# Shaping an antibody Fv against a DUF6894 family protein

The starting design is an antibody Fv, with chains VH and VL: VH: QVQLVQSGAEVKKPGASVKVSCKASGYTFTDHSVHWVRQAPGQGLEYMGWIRPKDGETNYAQKFQGRVTMTRDTSISTVYMEVRRLRSDDTAVYYCATGSAKPKVWGQGTLVTVSS VL: DIVMTQSPSSLSASVGDRVTITCRASQNIYSALHWYQHEPGKAPKLLIYAASNLAGGVTSRFSGSGSGTDFTLTISTLQPEDFATYYCLQMYEFPYTFGGGTKVDIK

It sits on a DUF6894 family protein from *Methylobacterium planeticum*: MPRYYFDLYAGGRTIRDDCGTELPDLKQAGERAIGALADHAQASSPNAPFAGSVTVRDADGGKLMTADMLLRSERRQA

Predicted starting complex, target first:
């Protein structure tokens, strides 16, 4: 069972994953990366755009995929 | 220094079973999955499945489900792969390989010949 | 299951040639592709991991490129020890699957 590392990039900051998580395959790691982005976006200020990404690395440091999320709220009031 | 040493070649008749051992050294045995891959004569490599030594969890490719069993003995840092109800098309070299991300360090291979 | 199609299935080349081998996945596998060298009578050897990373102890004559569905292994200057069969392996989705292999023979 492979171990994957999830590095989060948001708000100009990097949160590096030094522990990793064992998952059956990269498909499931990708689903987890999207979930982590969604959770982080929910914790962010609701009146600011959210832009973030998660890079999924293997145990040898190989970058396997990057998941990106961009959430925009449109303020139409003057 | 990481090394996997497999058991010796076997000759079996159809319908029999074979159990190949794979002894690990040079690393913490429970830290990395062990993969099994085979190659039939004149064919390419075929991925069979993996075992996680920490808890014995396994995953088998559908083709092998029901005929293949992978086990481990953590006290001697050894993984076993058993194929039951052997057929002539199970003749192959069987490899174990370790690596958390992918097959990285390989055993020397074990030839299993199935002949009537 | 994800089908990995390698081409060519075999090739003949001379020492010093530049050799390229391709692997195509039946669906997006991102960069979850590894390359192996397999010499007759020996265990397979990891060459490239995560599409483009050179494995430890592997000569820099080997390089990998690509992502998504199309991947390439390149041998910049073929040497006598490089005559072998090469396999790609996808590890995006279980069951993991090898390509059919590319045999590189001496011309």
């Amino acid at each position: 069972m492979p171990r994957y590392y999830f590095d989060l990039y948001a708000g100009g900051r990097t949160i590096r994953d030094d522990c990793g998580t064992e998952l059956p395959d990269l498909k499931q790691a990708g689903e987890r990366a999207i979930g982590a982005l969604a959770d982080h976006a929910q914790a962010s200020s609701p009146n600011a755009p959210f832009a973030g990404s998660v890079t999924v690395r293997d145990a040898d440091g190989g970058k396997l995929m990057t998941a990106d999320m961009l959430l925009r709220s449109e303020r139409r009031q003057a | 220094q990481v090394q996997l040493v497999q058991s010796g070649a076997e000759v079996k008749k159809p319908g029999a079973s074979v159990k190949v051992s794979c002894k690990a050294s040079g690393y913490t045995f429970t830290d990395h999955s062990v993969h099994w891959v085979r190659q039939a004569p004149g064919q390419g490599l075929e991925y069979m499945g993996w075992i996680r030594p920490k808890d014995g969890e396994t995953n088998y490719a559908q083709k092998f489900q029901g005929r293949v069993t992978m086990t481990r003995d953590t006290s001697i840092s050894t993984v076993y792969m058993e194929v039951r109800r052997l057929r002539s098309d199970d003749t192959a070299v069987y490899y174990c390989a370790t690596g958390s991300a992918k097959p990285k360090v390989w055993g020397q291979g074990t030839l299993v010949t199935v002949s009537s | 299951d994800i089908v990995m199609t390698q081409s060519p299935s075999s090739l003949s080349a001379s020492v010093g040639d530049r050799v390229t081998i391709t692997c195509r996945a039946s669906q997006n596998i991102y960069s979850a592709l590894h390359w192996y060298q397999h010499e007759p009578g020996k265990a397979p050897k990891l060459l490239i991991y995560a599409a483009s990373n050179l494995a430890g102890g592997v000569t820099s004559r080997f390089s990998g490129s690509g992502s998504g569905t199309d991947f390439t292994l390149t041998i910049s200057t073929l040497q006598p020890e490089d005559f072998a069969t090469y396999y790609c392996l996808q590890m995006y989705e279980f069951p993991y699957t090898f390509g059919g292999g590319t045999k590189v023979d001496i011309k």

Numbering is sequential along each chain, and residues not marked VH or VL belong to the target. VH covers Met1 and pairs positive side chains with Glu22, Asp58 and Asp60. VL lies along Pro24 to Lys27 and Asp60 to Met65, often hydrogen bonding to the backbone.

All structures and outcomes here are computed predictions, plausible but untested by experiment. Each trial is compared with the reference, the best design so far.

## VH tryptophan 50 to methionine, glutamate 57 to tryptophan

Q: What does relocating a tryptophan within CDR-H2 do?

A: The predicted effect is positive, and both changes enter the reference. VH Trp50 lay against Met1. Now the flexible VH Met50 reaches Pro2, while VH Trp57 covers Met1, which the glutamate only grazed. Broader nonpolar contact may explain the gain, though this trial cannot credit either change alone.

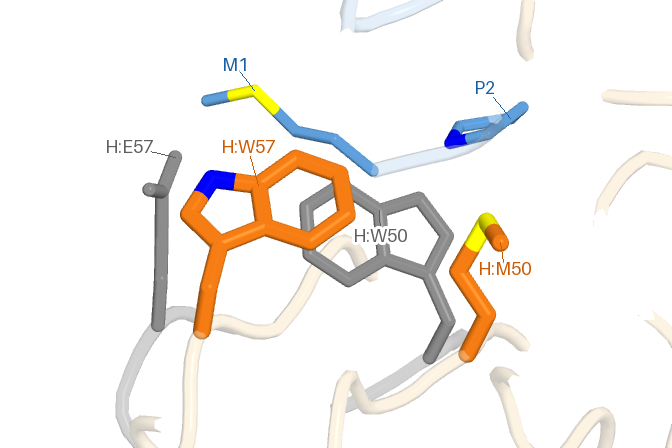
VH tryptophan 50 to methionine and glutamate 57 to tryptophan beside Met1 and Pro2, with old side chains gray, new ones orange and target residues blue. In every panel, a dashed line is a polar contact in that particular model; the description keeps to bonds found in a majority of the models.

## VL serine 31 to leucine

Q: Does a larger, nonpolar side chain matter here in CDR-L1?

A: Predicted affinity is about the same, so the reference stands. Leucine adds contact with Lys63 and keeps the hydrogen bond to Leu64. That bond joins backbones, which may explain the tolerance.

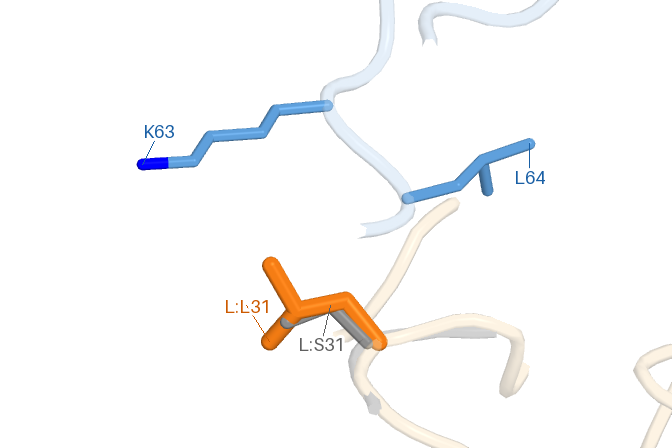
VL serine 31 to leucine, with Lys63 and Leu64.

## VH arginine 52 to tyrosine

Q: What if a ring replaces this CDR-H2 charge?

A: The modelled interaction is essentially unchanged, and arginine stays. Tyrosine still touches Met1 and replaces the Glu22 salt bridge with packing and a hydrogen bond, apparently a fair exchange.

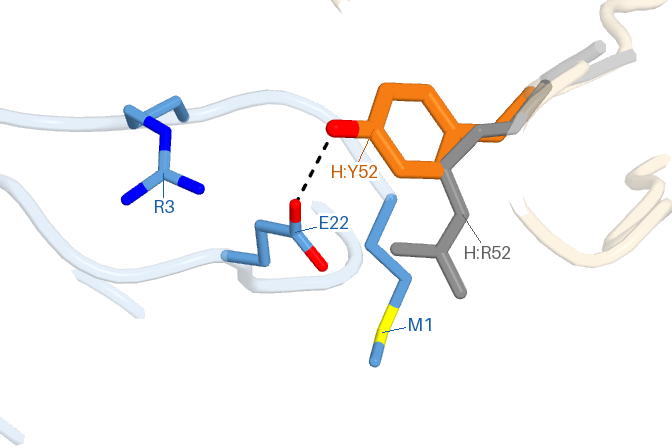
VH arginine 52 to tyrosine, near Met1, Arg3 and Glu22.

## VH serine 100 to glutamate, lysine 102 to arginine

Q: How does CDR-H3 fare with a new acid and a different base?

A: The pair is predicted to stabilize the complex and is carried forward. Like the serine, VH Glu100 bonds to the backbone of Arg3, but it adds a salt bridge to that residue and rests against Ala59. VH Arg102 keeps the lysine's bridges to Asp58 and Asp60. Better charge matching is a plausible reason, with each change's share unknown.

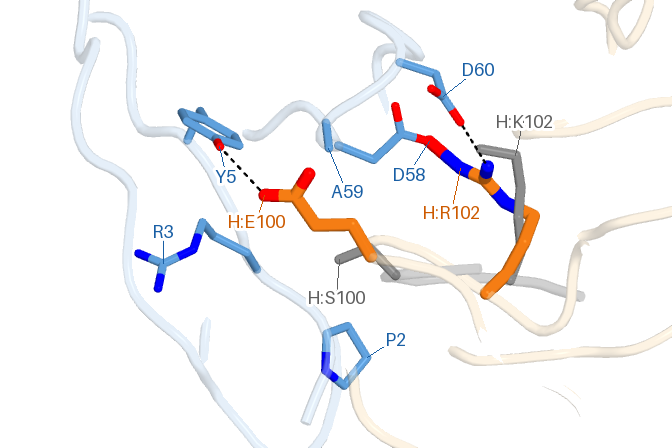
VH serine 100 to glutamate and lysine 102 to arginine, among Arg3, Asp58, Ala59 and Asp60.

## VH arginine 102 to leucine, VL tyrosine 30 to glycine

Q: What follows from a neutral residue in CDR-H3 and a smaller one in CDR-L1?

A: Predicted affinity is far lower, and neither change is kept. The variant cannot be placed reliably, so its contacts are unknown. Chemically, leucine cannot form salt bridges with Asp58 and Asp60, and glycine has no ring to lay against Met65.

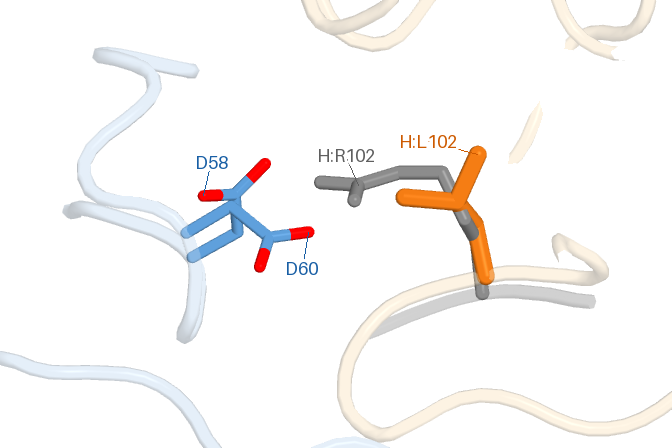
VH arginine 102 to leucine, with Asp58 and Asp60.

## VL methionine 91 to isoleucine, glutamate 93 to tyrosine

Q: How does CDR-L3 respond to a branched chain and another ring?

A: The predicted effect is strongly negative, so the reference holds. VL Tyr93 still touches Lys27 but lacks glutamate's salt bridge. VL Ile91 meets Leu64, whereas methionine only brushed the target. Hydrogen bonds to the Arg3 and Pro24 backbones also vanish, suggesting a wider disturbance.

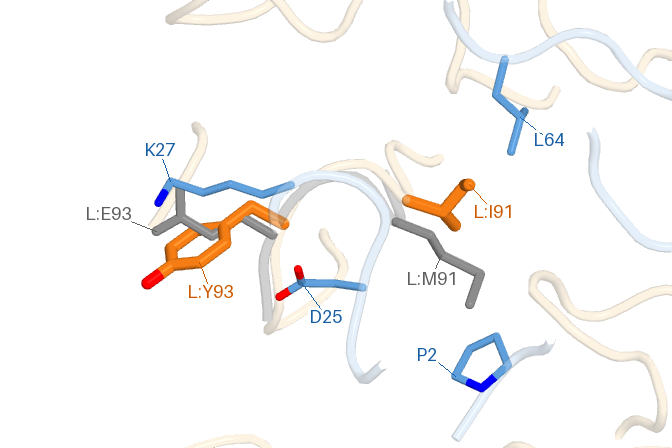
VL methionine 91 to isoleucine and glutamate 93 to tyrosine, near Lys27 and Leu64.

## VL tyrosine 49 to tryptophan, tyrosine 92 to tryptophan

Q: What do larger rings in the framework and CDR-L3 do?

A: They are expected to hurt badly, and the tyrosines stay. In the reference, VL Tyr49 lies on Asp60 and Gly62 and bonds to the Asp60 backbone, while VL Tyr92 holds Leu26 and Lys27. Tryptophan may be too bulky at either site, but no dependable arrangement emerges to show this.

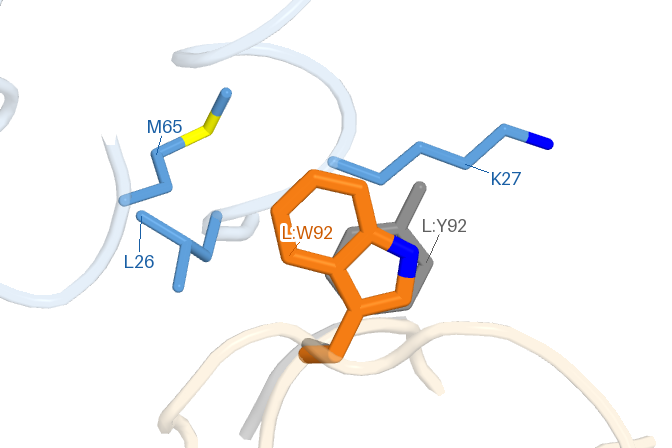
VL tyrosine 92 to tryptophan, with Leu26, Lys27 and Met65.

## VH arginine 102 to threonine, VL tyrosine 96 to arginine

Q: What happens when a positive charge moves from CDR-H3 to CDR-L3?

A: The modelled interaction gets much weaker, and the pair is dropped. VH Thr102 scarcely reaches Asp60, giving up the salt bridges to it and Asp58. VL Arg96 loses tyrosine's hydrogen bond to the Pro24 backbone. VH Glu100 also ends up near Asp60, where like charges probably repel.

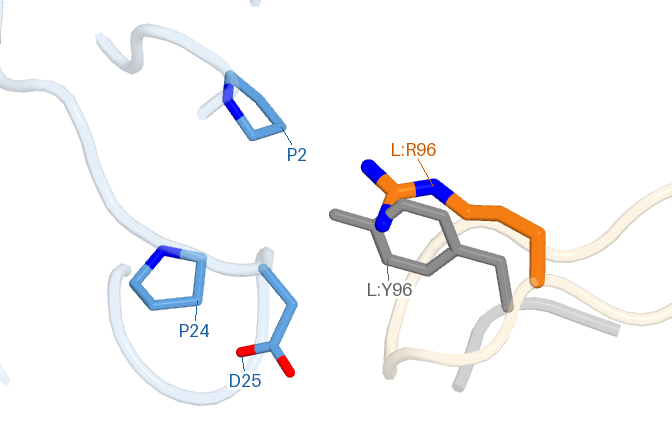
VL tyrosine 96 to arginine, beside Pro2, Pro24 and Asp25.

## VL alanine 32 to leucine, alanine 50 to phenylalanine

Q: What does more nonpolar surface in CDR-L1 and CDR-L2 bring?

A: It is predicted to destabilize the complex greatly, so the alanines remain. VL Ala32 sits lightly by Leu26 and Leu64, and VL Ala50 rests on Gly62. Glycine allows a close approach, so crowding is plausible, although the variant's placement is too uncertain to tell.

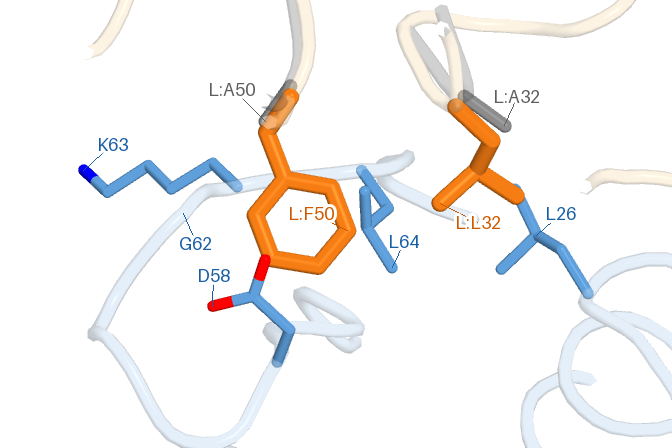
VL alanine 32 to leucine and alanine 50 to phenylalanine, overlaid on the reference pose near Leu26, Gly62 and Leu64.

## VL serine 31 to glutamine, alanine 50 to threonine

Q: How about polar changes in the same loops?

A: Predicted affinity is much lower, leaving the reference as it is. VL Gln31 keeps serine's contacts with Leu64, and VL Thr50 touches Leu64 as well as Gly62. These local contacts do not explain the drop. Farther away, VH loses hydrogen bonds to Met1 and Arg3, so the Fv may have shifted.

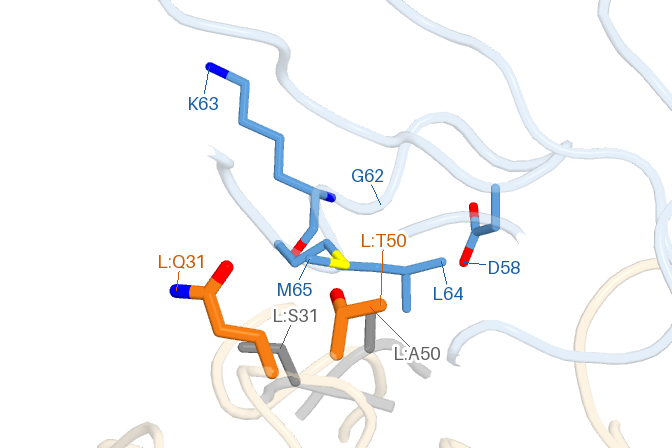
VL serine 31 to glutamine and alanine 50 to threonine, along Gly62 to Met65.

## VH tryptophan 57 to valine, VL alanine 50 to leucine

Q: What if one side chain shrinks in CDR-H2 while another grows in CDR-L2?

A: The predicted effect is sharply negative, and neither is adopted. VH Val57 largely gives up tryptophan's contact with Met1 and Pro24. VL Leu50 reaches Leu64, but VL Ser31 loses its hold there, and VH Lys104 loses its bridge to Asp60. Bulk at VL position 50 may push the surfaces apart.

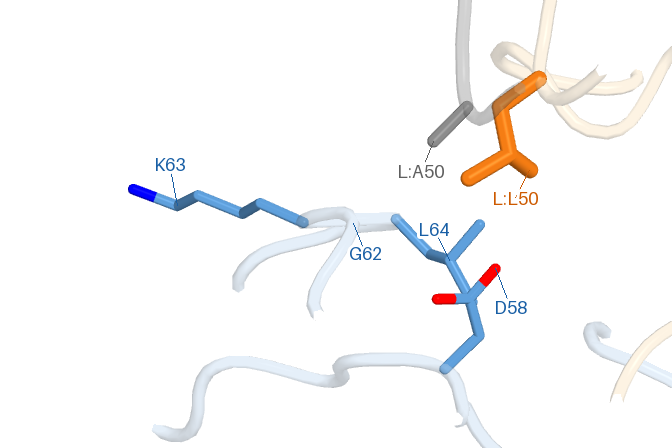
VL alanine 50 to leucine, near Gly62, Lys63 and Leu64.

## VH arginine 52 to leucine, VL tyrosine 92 to serine

Q: How do shorter side chains do in CDR-H2 and CDR-L3?

A: They are expected to hurt considerably and are set aside. VH Leu52 still touches Met1 but no longer engages Glu22. VL Ser92 retains the backbone bonds to Leu26 and Lys27 without the ring's packing. Either loss could matter.

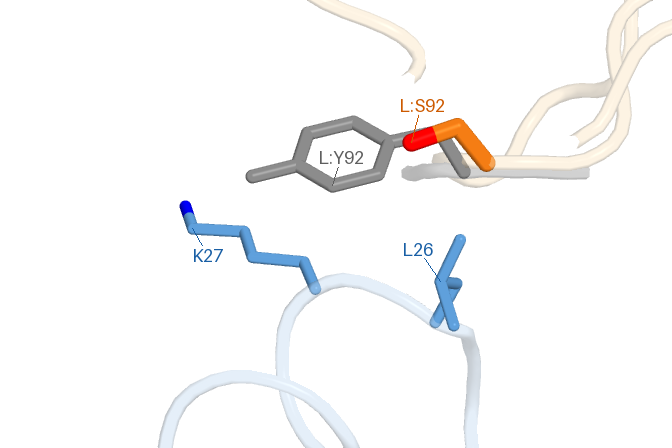
VL tyrosine 92 to serine, with Leu26 and Lys27.

## VH arginine 52 to isoleucine, tryptophan 57 to isoleucine

Q: What comes of two new isoleucines in CDR-H2?

A: The modelled interaction gets far weaker, so the reference stands. VH Ile52 keeps Met1 but loses the Glu22 salt bridge, and VH Ile57 makes no lasting contact where tryptophan covered Met1 and Pro24. Since tyrosine is tolerated at VH position 52, a polar partner for Glu22 may matter more than charge.

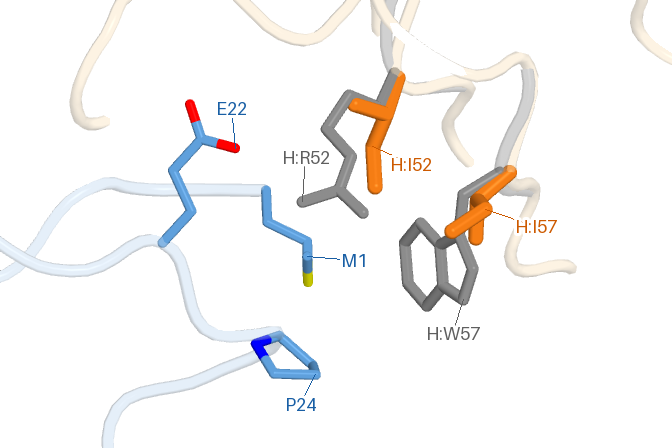
VH arginine 52 to isoleucine and tryptophan 57 to isoleucine, near Met1, Glu22 and Pro24.

## VH tryptophan 57 to glutamate

Q: What happens when this position alone returns to its starting residue?

A: Predicted affinity is higher, and this becomes the reference. VH Glu57 touches Met1 but gives up tryptophan's contact with Pro24, so the contacts offer no clear explanation. The result suggests that VH Met50 drives the gain in the first trial.

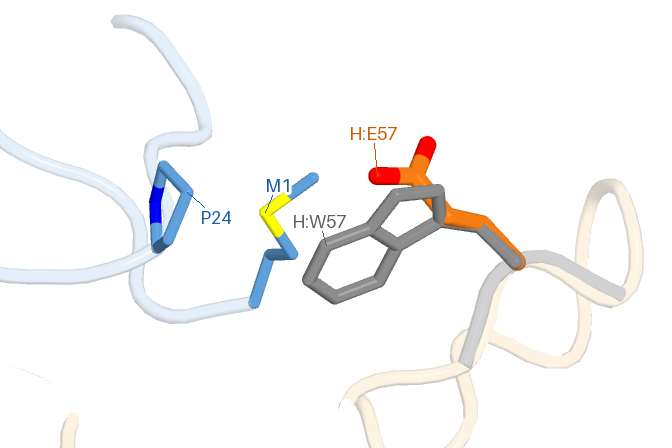
VH tryptophan 57 to glutamate, with Met1 and Pro24.

## VH arginine 52 to histidine, VL tyrosine 49 to phenylalanine

Q: What about a small polar ring in CDR-H2 and a nonpolar one in the framework?

A: The pair is predicted to destabilize the complex and is not kept. VH His52 trades the Glu22 salt bridge for a hydrogen bond and packing, and leaves Met1. VL Phe49 still lies on Asp60 and Gly62 but has no hydroxyl for the Asp60 backbone. The two effects cannot be separated.

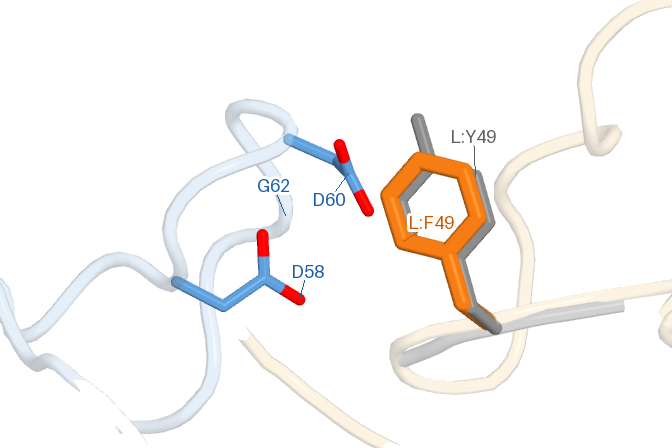
VL tyrosine 49 to phenylalanine, near Asp58, Asp60 and Gly62.

## The final design

The best design carries VH tryptophan 50 to methionine, serine 100 to glutamate and lysine 102 to arginine. Its interface is modelled with confidence, and its predicted affinity is far higher than at the start.

Final sequence: VH: QVQLVQSGAEVKKPGASVKVSCKASGYTFTDHSVHWVRQAPGQGLEYMGMIRPKDGETNYAQKFQGRVTMTRDTSISTVYMEVRRLRSDDTAVYYCATGEARPKVWGQGTLVTVSS VL: DIVMTQSPSSLSASVGDRVTITCRASQNIYSALHWYQHEPGKAPKLLIYAASNLAGGVTSRFSGSGSGTDFTLTISTLQPEDFATYYCLQMYEFPYTFGGGTKVDIK

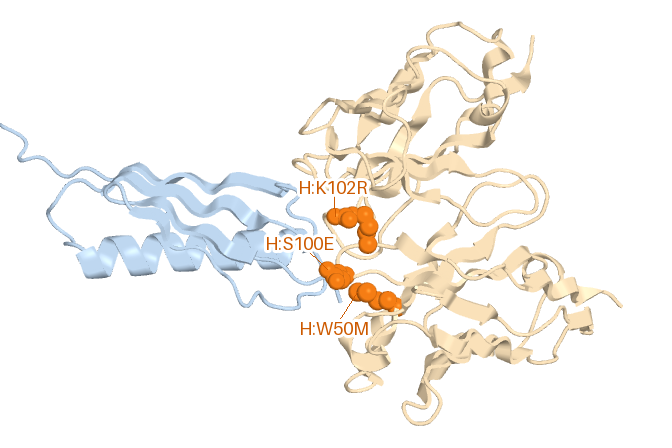
The final complex, with the target pale blue, the binder pale orange and side chains that differ from the start as orange spheres.

## What this target wants

On VH, the predictions favor flexible nonpolar packing from Met50 onto the target's Met1, Pro2 and Pro24. They favor a VH residue 52 that both covers Met1 and bonds to Glu22, as arginine and tyrosine do. In CDR-H3, they favor VH Glu100 near Arg3 together with a positive VH Arg102 facing Asp58 and Asp60.

On VL, they favor tyrosines at positions 30, 49, 92 and 96 for packing or hydrogen bonds, an acid at 93 for Lys27, and small residues at 32 and 50. VL position 31, which bonds through its backbone, accepts serine or leucine.

The predictions argue against removing the partners of the target's charged residues, enlarging the VL alanines, or replacing those tyrosines. These warnings all come from paired changes, so the blame on any single position remains an inference.